# An antibody Fv on the helices of a CopG-family protein

The surface covered in this study is helical, with aromatic and aliphatic side chains set among charged and polar ones. It belongs to a CopG-family ribbon-helix-helix protein from Sporolituus thermophilus, and the binder is an antibody Fv. All structures and binding effects described here are computed, and none has been measured.

Target sequence: MEEKVSFRVTAEQKNRLMRLADLTNKSLSDYARDAALSFSTNCDSDFAKIEKITNDILADIIYIKKFQYVVTRLALFIVNEYTKDSKKTMEYFHEILADANEKFDEKGE

Starting Fv: VH: EVQLVESGGGLVQPGGSLRLSCAASGFKIKNYDTTWVRQAPGKGLEWVSVINIFGVTDYADSVKGRFTISRHNSKNTLFLQMNSLRAEDTAVYYCARDYLFGDMDVWGQGTTVTVSS VL: DIQMTQSPSSLSASVGDRVTITCRASQSIFKFLNWYQQKPGKAPKLLIFAADNLETGAPSRFSGSGSGTDFTLTISSLQPEDFATYYCQQSNLLGESTFGQGTKLEIK

Structure prediction before any mutation:
Amino acid sequence: MEEKVSFRVTAEQKNRLMRLADLTNKSLSDYARDAALSFSTNCDSDFAKIEKITNDILADIIYIKKFQYVVTRLALFIVNEYTKDSKKTMEYFHEILADANEKFDEKGE
Amino acid sequence: EVQLVESGGGLVQPGGSLRLSCAASGFKIKNYDTTWVRQAPGKGLEWVSVINIFGVTDYADSVKGRFTISRHNSKNTLFLQMNSLRAEDTAVYYCARDYLFGDMDVWGQGTTVTVSS
Amino acid sequence: DIQMTQSPSSLSASVGDRVTITCRASQSIFKFLNWYQQKPGKAPKLLIFAADNLETGAPSRFSGSGSGTDFTLTISSLQPEDFATYYCQQSNLLGESTFGQGTKLEIK
């Protein structure tokens, strides 16, 4: 015992569905039913992929920030060894950092 | 006039939660590493957590997963959210400003947290 | 994790004495070592940063030395106000930190 589902489409949409059905060796009805029933499953899979990509990007950003911090500390150490004026070196760095942060921090409100 | 002032300490039961605040004045907190350090009664100093100038956080193993450091740049305030508190978390908690070599040149007065049933 | 070991744990000395406190790291920390003074009921106070740099306002009788794993804090002529507990502290290149256990300096 089978039930029927119907919906209206434009002539262009019908032709597209028929081409897609033909490409997959399915009747129009079989193609439309299979596509509609798999939609929720495909959306869930896409969300899982997006979540994984987002988490991977976040991990890379954290790694880049850690590496940048290490380079910053090494650069400050080198400048300190050259100048032998640690307080001046750190004051200058903080002035530069504060200026950079202000220019980048339109969102830091 | 560089200053740090802690608040939010108190008595709490084991398993409870508490949120510490550290208000900064005379400098912008986002331009420095900022740190929580604690001292149990009669004991030495123990580093707890840091948030660095790039917003990267880290924690001592003893508090990892239970404590969360954060800052609110517009309020110029550092926070420590403490969850799942244990008796061994009983201490005076200090906030401090780091000068990027880990040298803590400015400290608050401390706020006392007591975890007791 | 890097372990910081201070020696001695406590020390008795007289006003005018030369005092030396040592701090050993379990692995090389280059010069990323700081020294603090703490008096009872007060927050710690930075004395020395990056192994051998005197903090602004700290008395000139304090000096630091060392690199790698072995570090020394020296008080050249002990004053009455120097009786306190002293801590070394390392900070790794990732911003993590470890304190030594402290050295209590008492009047002999």

Residues are numbered sequentially along each chain, without an antibody numbering scheme. Each candidate is built on and compared with the reference, the best design so far. The first reference is the starting Fv, which has no reliably predicted position on the target.

## CDR-L3 and the heavy-chain loops

Heavy-chain D33S + light-chain L93S comes out behind in the prediction. Serine replaces a carboxylate in CDR-H1 and a hydrophobic side chain in CDR-L3. Neither design docks convincingly, so contacts cannot explain the difference.

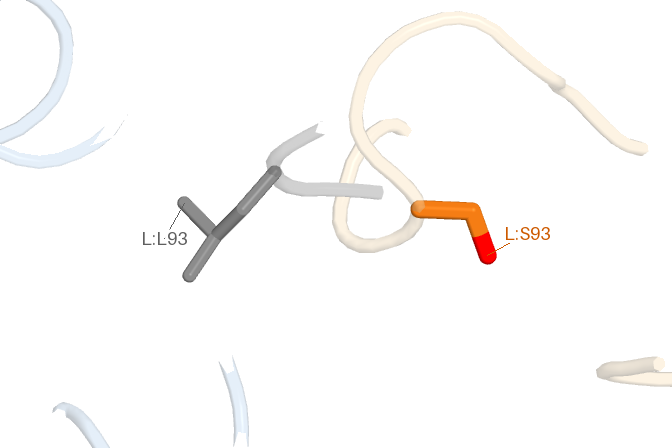
Light-chain L93S, with the old binder laid onto the new pose, the old side chain gray and the new one orange; target residues, blue in these close-ups, are too distant to be drawn here. Here and below, any dashes link polar atoms that lie close in one sampled model; a bond that most other predictions lack is treated as absent in the text.

Heavy-chain F54L + light-chain L93D is computed to be unfavorable. CDR-H2 gives up an aromatic ring and CDR-L3 trades leucine for a charge. The loss of nonpolar surface may matter, but the placement remains uncertain.

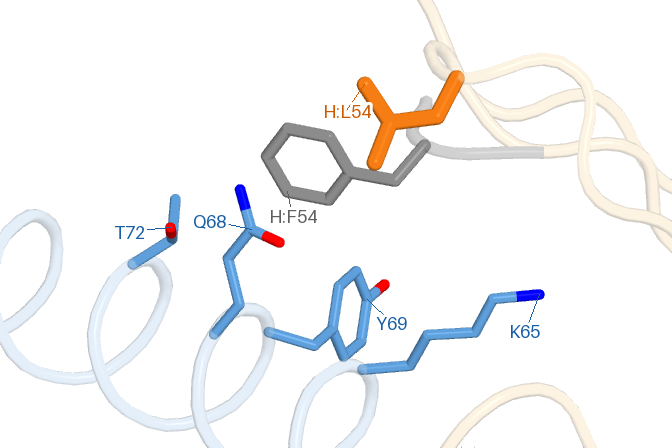
Heavy-chain F54L with target Lys65, Gln68, Tyr69 and Thr72.

Heavy-chain I53P + F101M with light-chain G95P underperforms in silico. Prolines restrict the backbones of CDR-H2 and CDR-L3, while flexible methionine replaces a ring in CDR-H3. No trustworthy interface emerges to show which change matters.

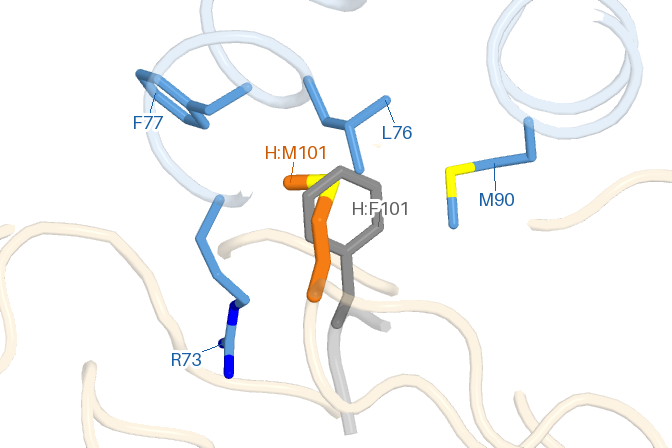
Heavy-chain F101M with target Arg73, Leu76, Phe77 and Met90.

Heavy-chain I53R + light-chain S91D is predicted to destabilize the complex. The mutations put charges into CDR-H2 and CDR-L3, again without a settled binding mode. The starting Fv remains the reference.

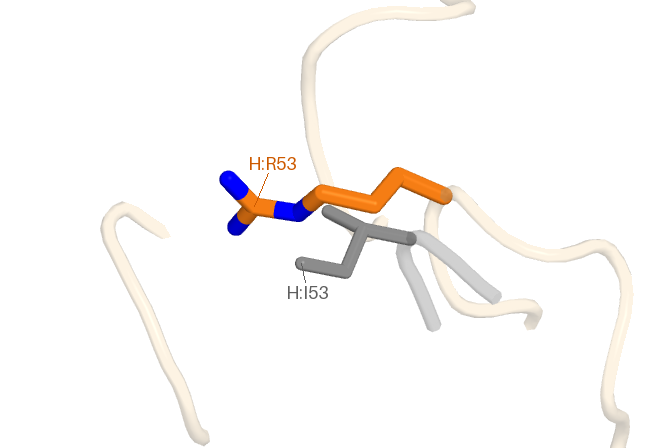
Heavy-chain I53R, with the old binder laid onto the new pose and no target residue near enough to draw.

## CDR-H3 and the surrounding loops

Heavy-chain Y99T + G102K comes out ahead in the prediction and becomes the reference. The Fv now takes a defined position, with these CDR-H3 residues both at the interface: Thr99 rests against target Met90, and Lys102 against target Arg73. The smaller threonine may let the loop seat where tyrosine could not, although the pair cannot be separated here.

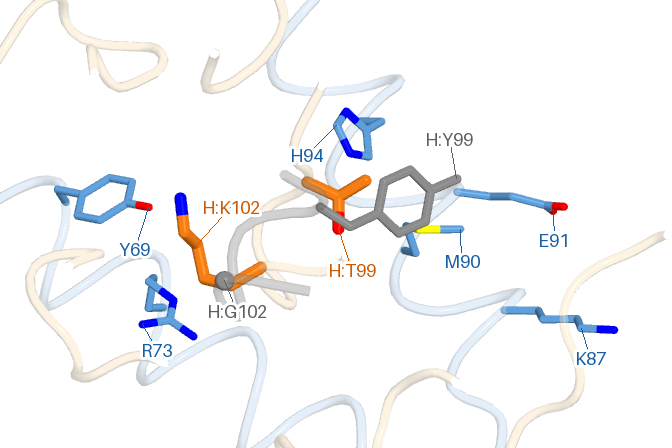
Heavy-chain Y99T + G102K with target Tyr69, Arg73, Met90 and His94.

Heavy-chain L100K + light-chain F32Y underperforms badly in silico. In the reference, heavy-chain Leu100 lies against target Tyr69 and Phe93 while its backbone hydrogen-bonds to target Arg73, and Phe32 of CDR-L1 meets target Phe77. The candidate no longer docks reliably. Burying a lysine among aromatic rings is a plausible cost, though the added tyrosine hydroxyl may contribute.

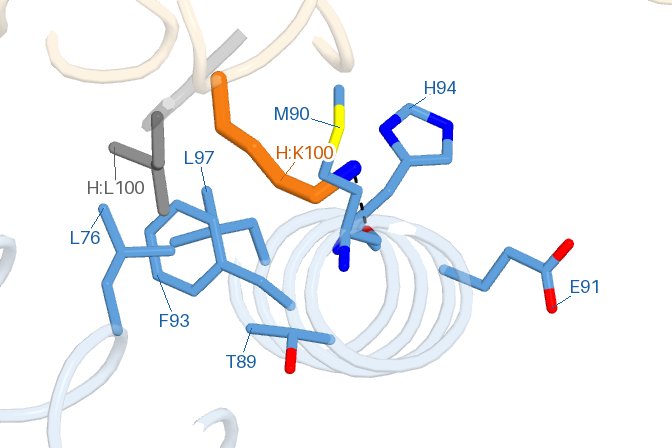
Heavy-chain L100K with target Leu76, Met90, Phe93 and Leu97.

Light-chain A50V + N53Q + G95F is computed to be unfavorable. In CDR-L2, position 50 shifts its marginal contact from target Ser86 to Asn80, and position 53 still grazes Ser86 but leaves Lys87. In CDR-L3, Gly95 brushes target Tyr69 and Arg73, whereas Phe95 finds no lasting partner. Light-chain Ser91 gains a backbone hydrogen bond to Arg73, but light-chain Leu93 loses target Phe77. The added bulk seems to buy little packing.

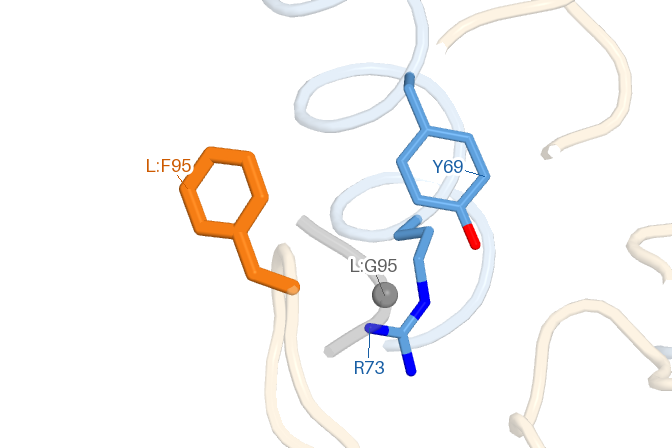
Light-chain G95F with target Tyr69 and Arg73.

Heavy-chain K30R + F101W with light-chain E96I is predicted to stabilize the complex, and all are carried forward. Trp101 keeps the phenylalanine's contacts with target Leu76, Asn80, Ser86 and Met90 and adds a hydrogen bond to the Ser86 backbone. An indole suits such a partly polar site because it offers both a broad ring and a donor.

In CDR-H1, Arg30 keeps the salt bridge to target Asp105, drops the one to target Glu102, and adds packing and hydrogen bonding with target Asn101. Light-chain position 96 has no persistent contact before or after. Elsewhere, heavy-chain Phe54 reaches target Leu97 and heavy-chain Leu100 reaches target Thr72, while light-chain Lys31 takes over target Phe77 from light-chain Phe32 and Leu93. The gain cannot be assigned to any one mutation.

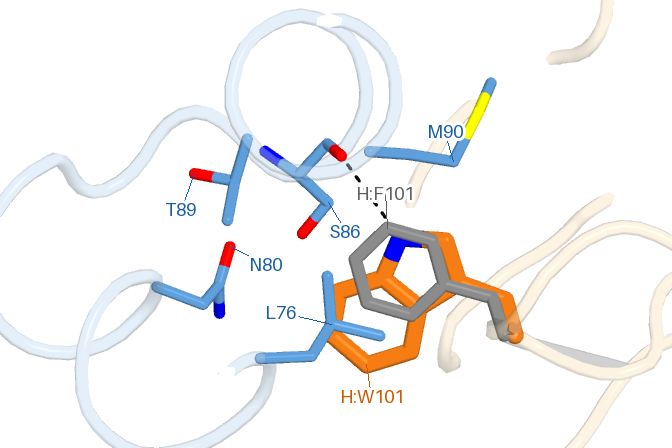
Heavy-chain F101W with target Leu76, Asn80, Ser86 and Met90.

## Around target Tyr69

Light-chain L93Y + G95I comes out behind in the prediction. Leu93 spans target Val70 and Leu74, but tyrosine keeps only Val70, suggesting that a branched aliphatic group fits this patch better. Ile95 firms up glycine's faint contact with target Tyr69, and heavy-chain Phe54 and light-chain Phe32 gain packing. However, light-chain Ser91 now bonds to target Arg73 through its backbone in place of its side chain, light-chain Leu94 leaves target Lys66, and heavy-chain Arg30 loses its backbone bond to target Asn101.

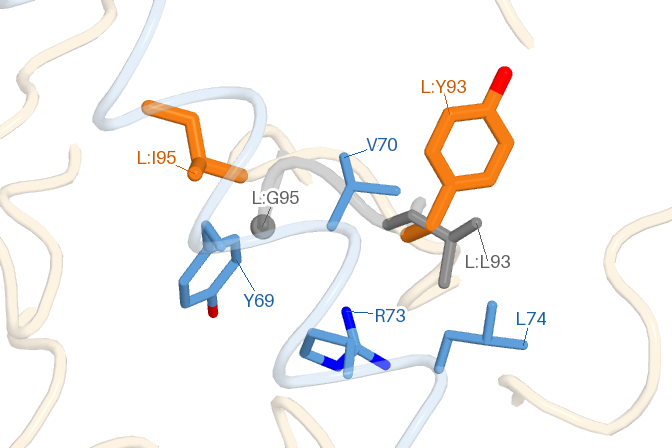
Light-chain L93Y + G95I with target Tyr69, Val70, Arg73 and Leu74.

Heavy-chain D33N + L100Q is computed to be strongly unfavorable. Asp33 hydrogen-bonds to and leans on target Tyr69, while Leu100 sits against target Thr72 and Phe93. With amides at both positions, the binding mode becomes uncertain. Asparagine is a weaker acceptor than aspartate, and glutamine, like lysine before it, brings polarity to a site that appears to prefer hydrocarbon.

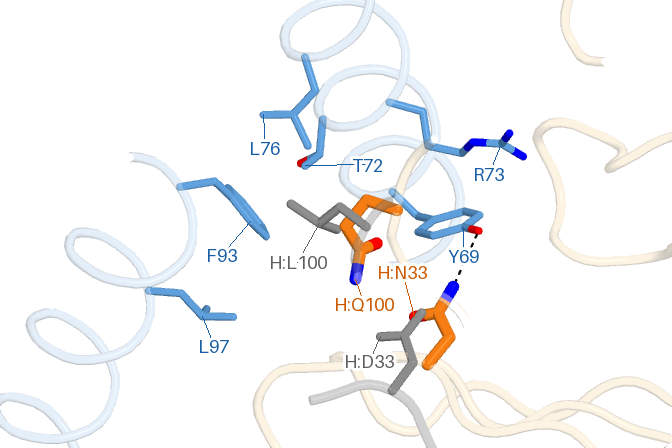
Heavy-chain D33N + L100Q with target Tyr69, Thr72, Arg73 and Phe93.

Heavy-chain V56Q + light-chain L93Y falls far behind in the prediction. Val56 of CDR-H2 lies against target Lys65 and Lys66, whose long stems offer nonpolar surface, and Leu93 covers target Val70 and Leu74. The candidate has no dependable placement. Since the earlier Tyr93 candidate still docks, suspicion falls on the longer, polar glutamine, though neither mutation is tested alone.

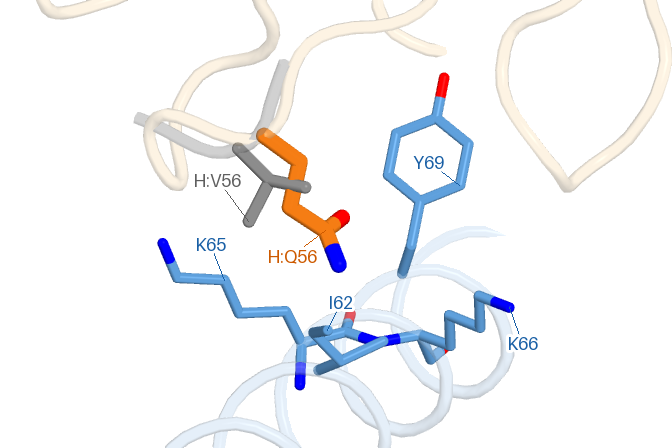
Heavy-chain V56Q with target Ile62, Lys65, Lys66 and Tyr69.

Heavy-chain N31D + F54W with light-chain S91T is predicted to destabilize the complex substantially. Trp54 retains the phenylalanine's contacts with target Gln68, Tyr69 and Leu97 and adds Lys65 and Thr72. Asp31 still bonds to target Asn101 but loses asparagine's backbone bond to target His94, and Thr91 only skims target Arg73, to which serine is hydrogen-bonded. Heavy-chain Arg30 also loses a bond to Asn101, and heavy-chain Ile53 leaves Tyr69 as Leu100 moves onto it. The larger ring apparently cannot make up for the disturbed hydrogen bonds.

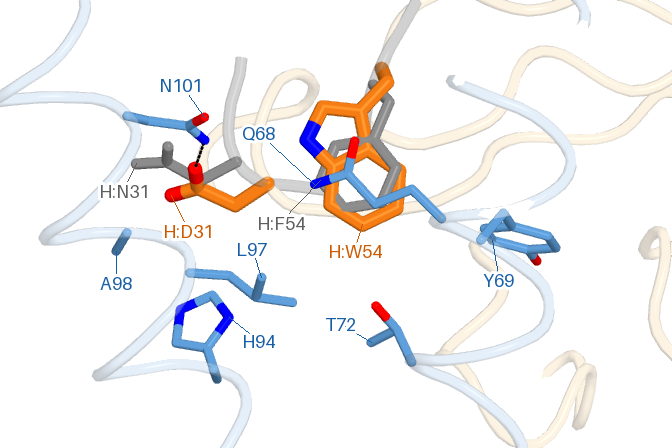
Heavy-chain N31D + F54W with target Gln68, Tyr69, His94, Leu97 and Asn101.

## Around target Arg73 and Phe77

Heavy-chain N52R + W101D underperforms by a wide margin in silico. Asn52 of CDR-H2 sits against target Tyr69, and Trp101 covers the site around target Leu76 and Met90. The candidate cannot be placed with confidence. Aspartate offers neither the indole's surface nor its donor, and arginine may crowd Tyr69.

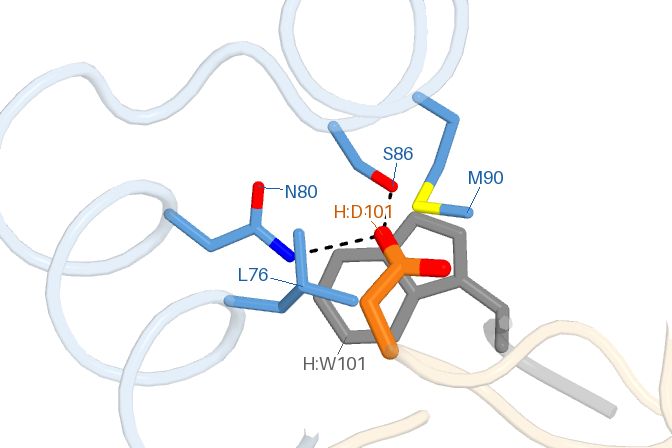
Heavy-chain W101D with target Leu76, Asn80, Ser86 and Met90.

Heavy-chain K102G + light-chain F30L is computed to be favorable and becomes the reference. The restored glycine only grazes target Arg73, while Leu30 of CDR-L1 keeps phenylalanine's contact with target Phe77. Heavy-chain Trp101 gains a backbone bond to Arg73, heavy-chain Leu100 exchanges target Thr72 for Leu97, and light-chain Phe32 returns to Phe77. Removing a positive charge beside Arg73 may help these loops settle. The Fv also docks without Lys102, hinting that Thr99 matters more in the earlier pair.

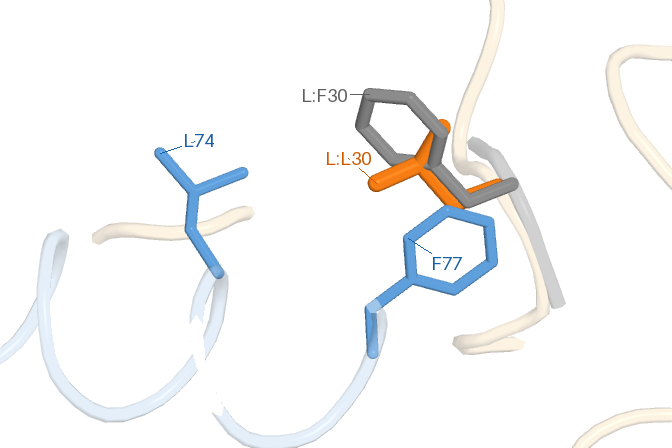
Light-chain F30L with target Leu74 and Phe77.

Light-chain L30F + S91Y comes out far behind in the prediction. Tyr91 presses against target Arg73 without serine's hydrogen bond, and Phe30 loses leucine's contact with target Phe77. Heavy-chain Phe54 and Leu100 both leave target Leu97, and heavy-chain Arg30 loses its backbone bond to target Asn101. Because earlier references tolerate Phe30, the bulky tyrosine is the likelier cause.

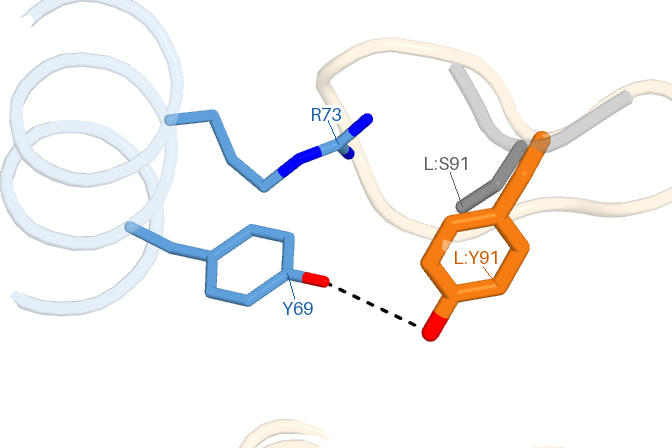
Light-chain S91Y with target Tyr69 and Arg73.

## The assembled interface

The best design overall carries heavy-chain K30R + Y99T + F101W and light-chain F30L + E96I. It far outperforms the starting Fv in silico, although its modelled interface is only moderately certain.

Final Fv: VH: EVQLVESGGGLVQPGGSLRLSCAASGFKIRNYDTTWVRQAPGKGLEWVSVINIFGVTDYADSVKGRFTISRHNSKNTLFLQMNSLRAEDTAVYYCARDTLWGDMDVWGQGTTVTVSS VL: DIQMTQSPSSLSASVGDRVTITCRASQSILKFLNWYQQKPGKAPKLLIFAADNLETGAPSRFSGSGSGTDFTLTISSLQPEDFATYYCQQSNLLGISTFGQGTKLEIK

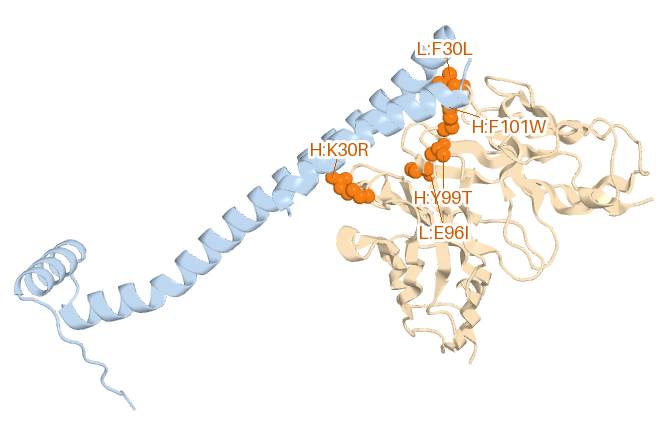
The final complex, with the target pale blue, the binder pale orange and side chains that differ from the start as orange spheres.

The predictions favor a hydrophobic CDR-H3 at the center: heavy-chain Leu100 against target Phe93 and Leu97, Trp101 against target Leu76 and Met90, and a compact Thr99 beside them. Target Arg73 takes hydrogen bonds from the CDR-H3 backbone, the light-chain Asn92 backbone and the small side chain of light-chain Ser91. Target Tyr69 is met by heavy-chain Asp33 as a hydrogen-bond partner and by Asn52, Ile53 and Phe54 for packing.

At the edges, the favored design places heavy-chain Arg30 and Asn31 toward target Asn101, with the arginine also pairing with target Asp105. Aliphatic side chains serve at heavy-chain 56 against the target's lysine stems, at light-chain 93 against target Val70 and Leu74, and at light-chain 30 against target Phe77.

With the caveat that every candidate combines mutations, the predictions argue against polar or charged replacements at heavy-chain 56, 100 and 101, against extra bulk at light-chain 91, 93 and 95, and against trading established hydrogen bonds for more contact surface.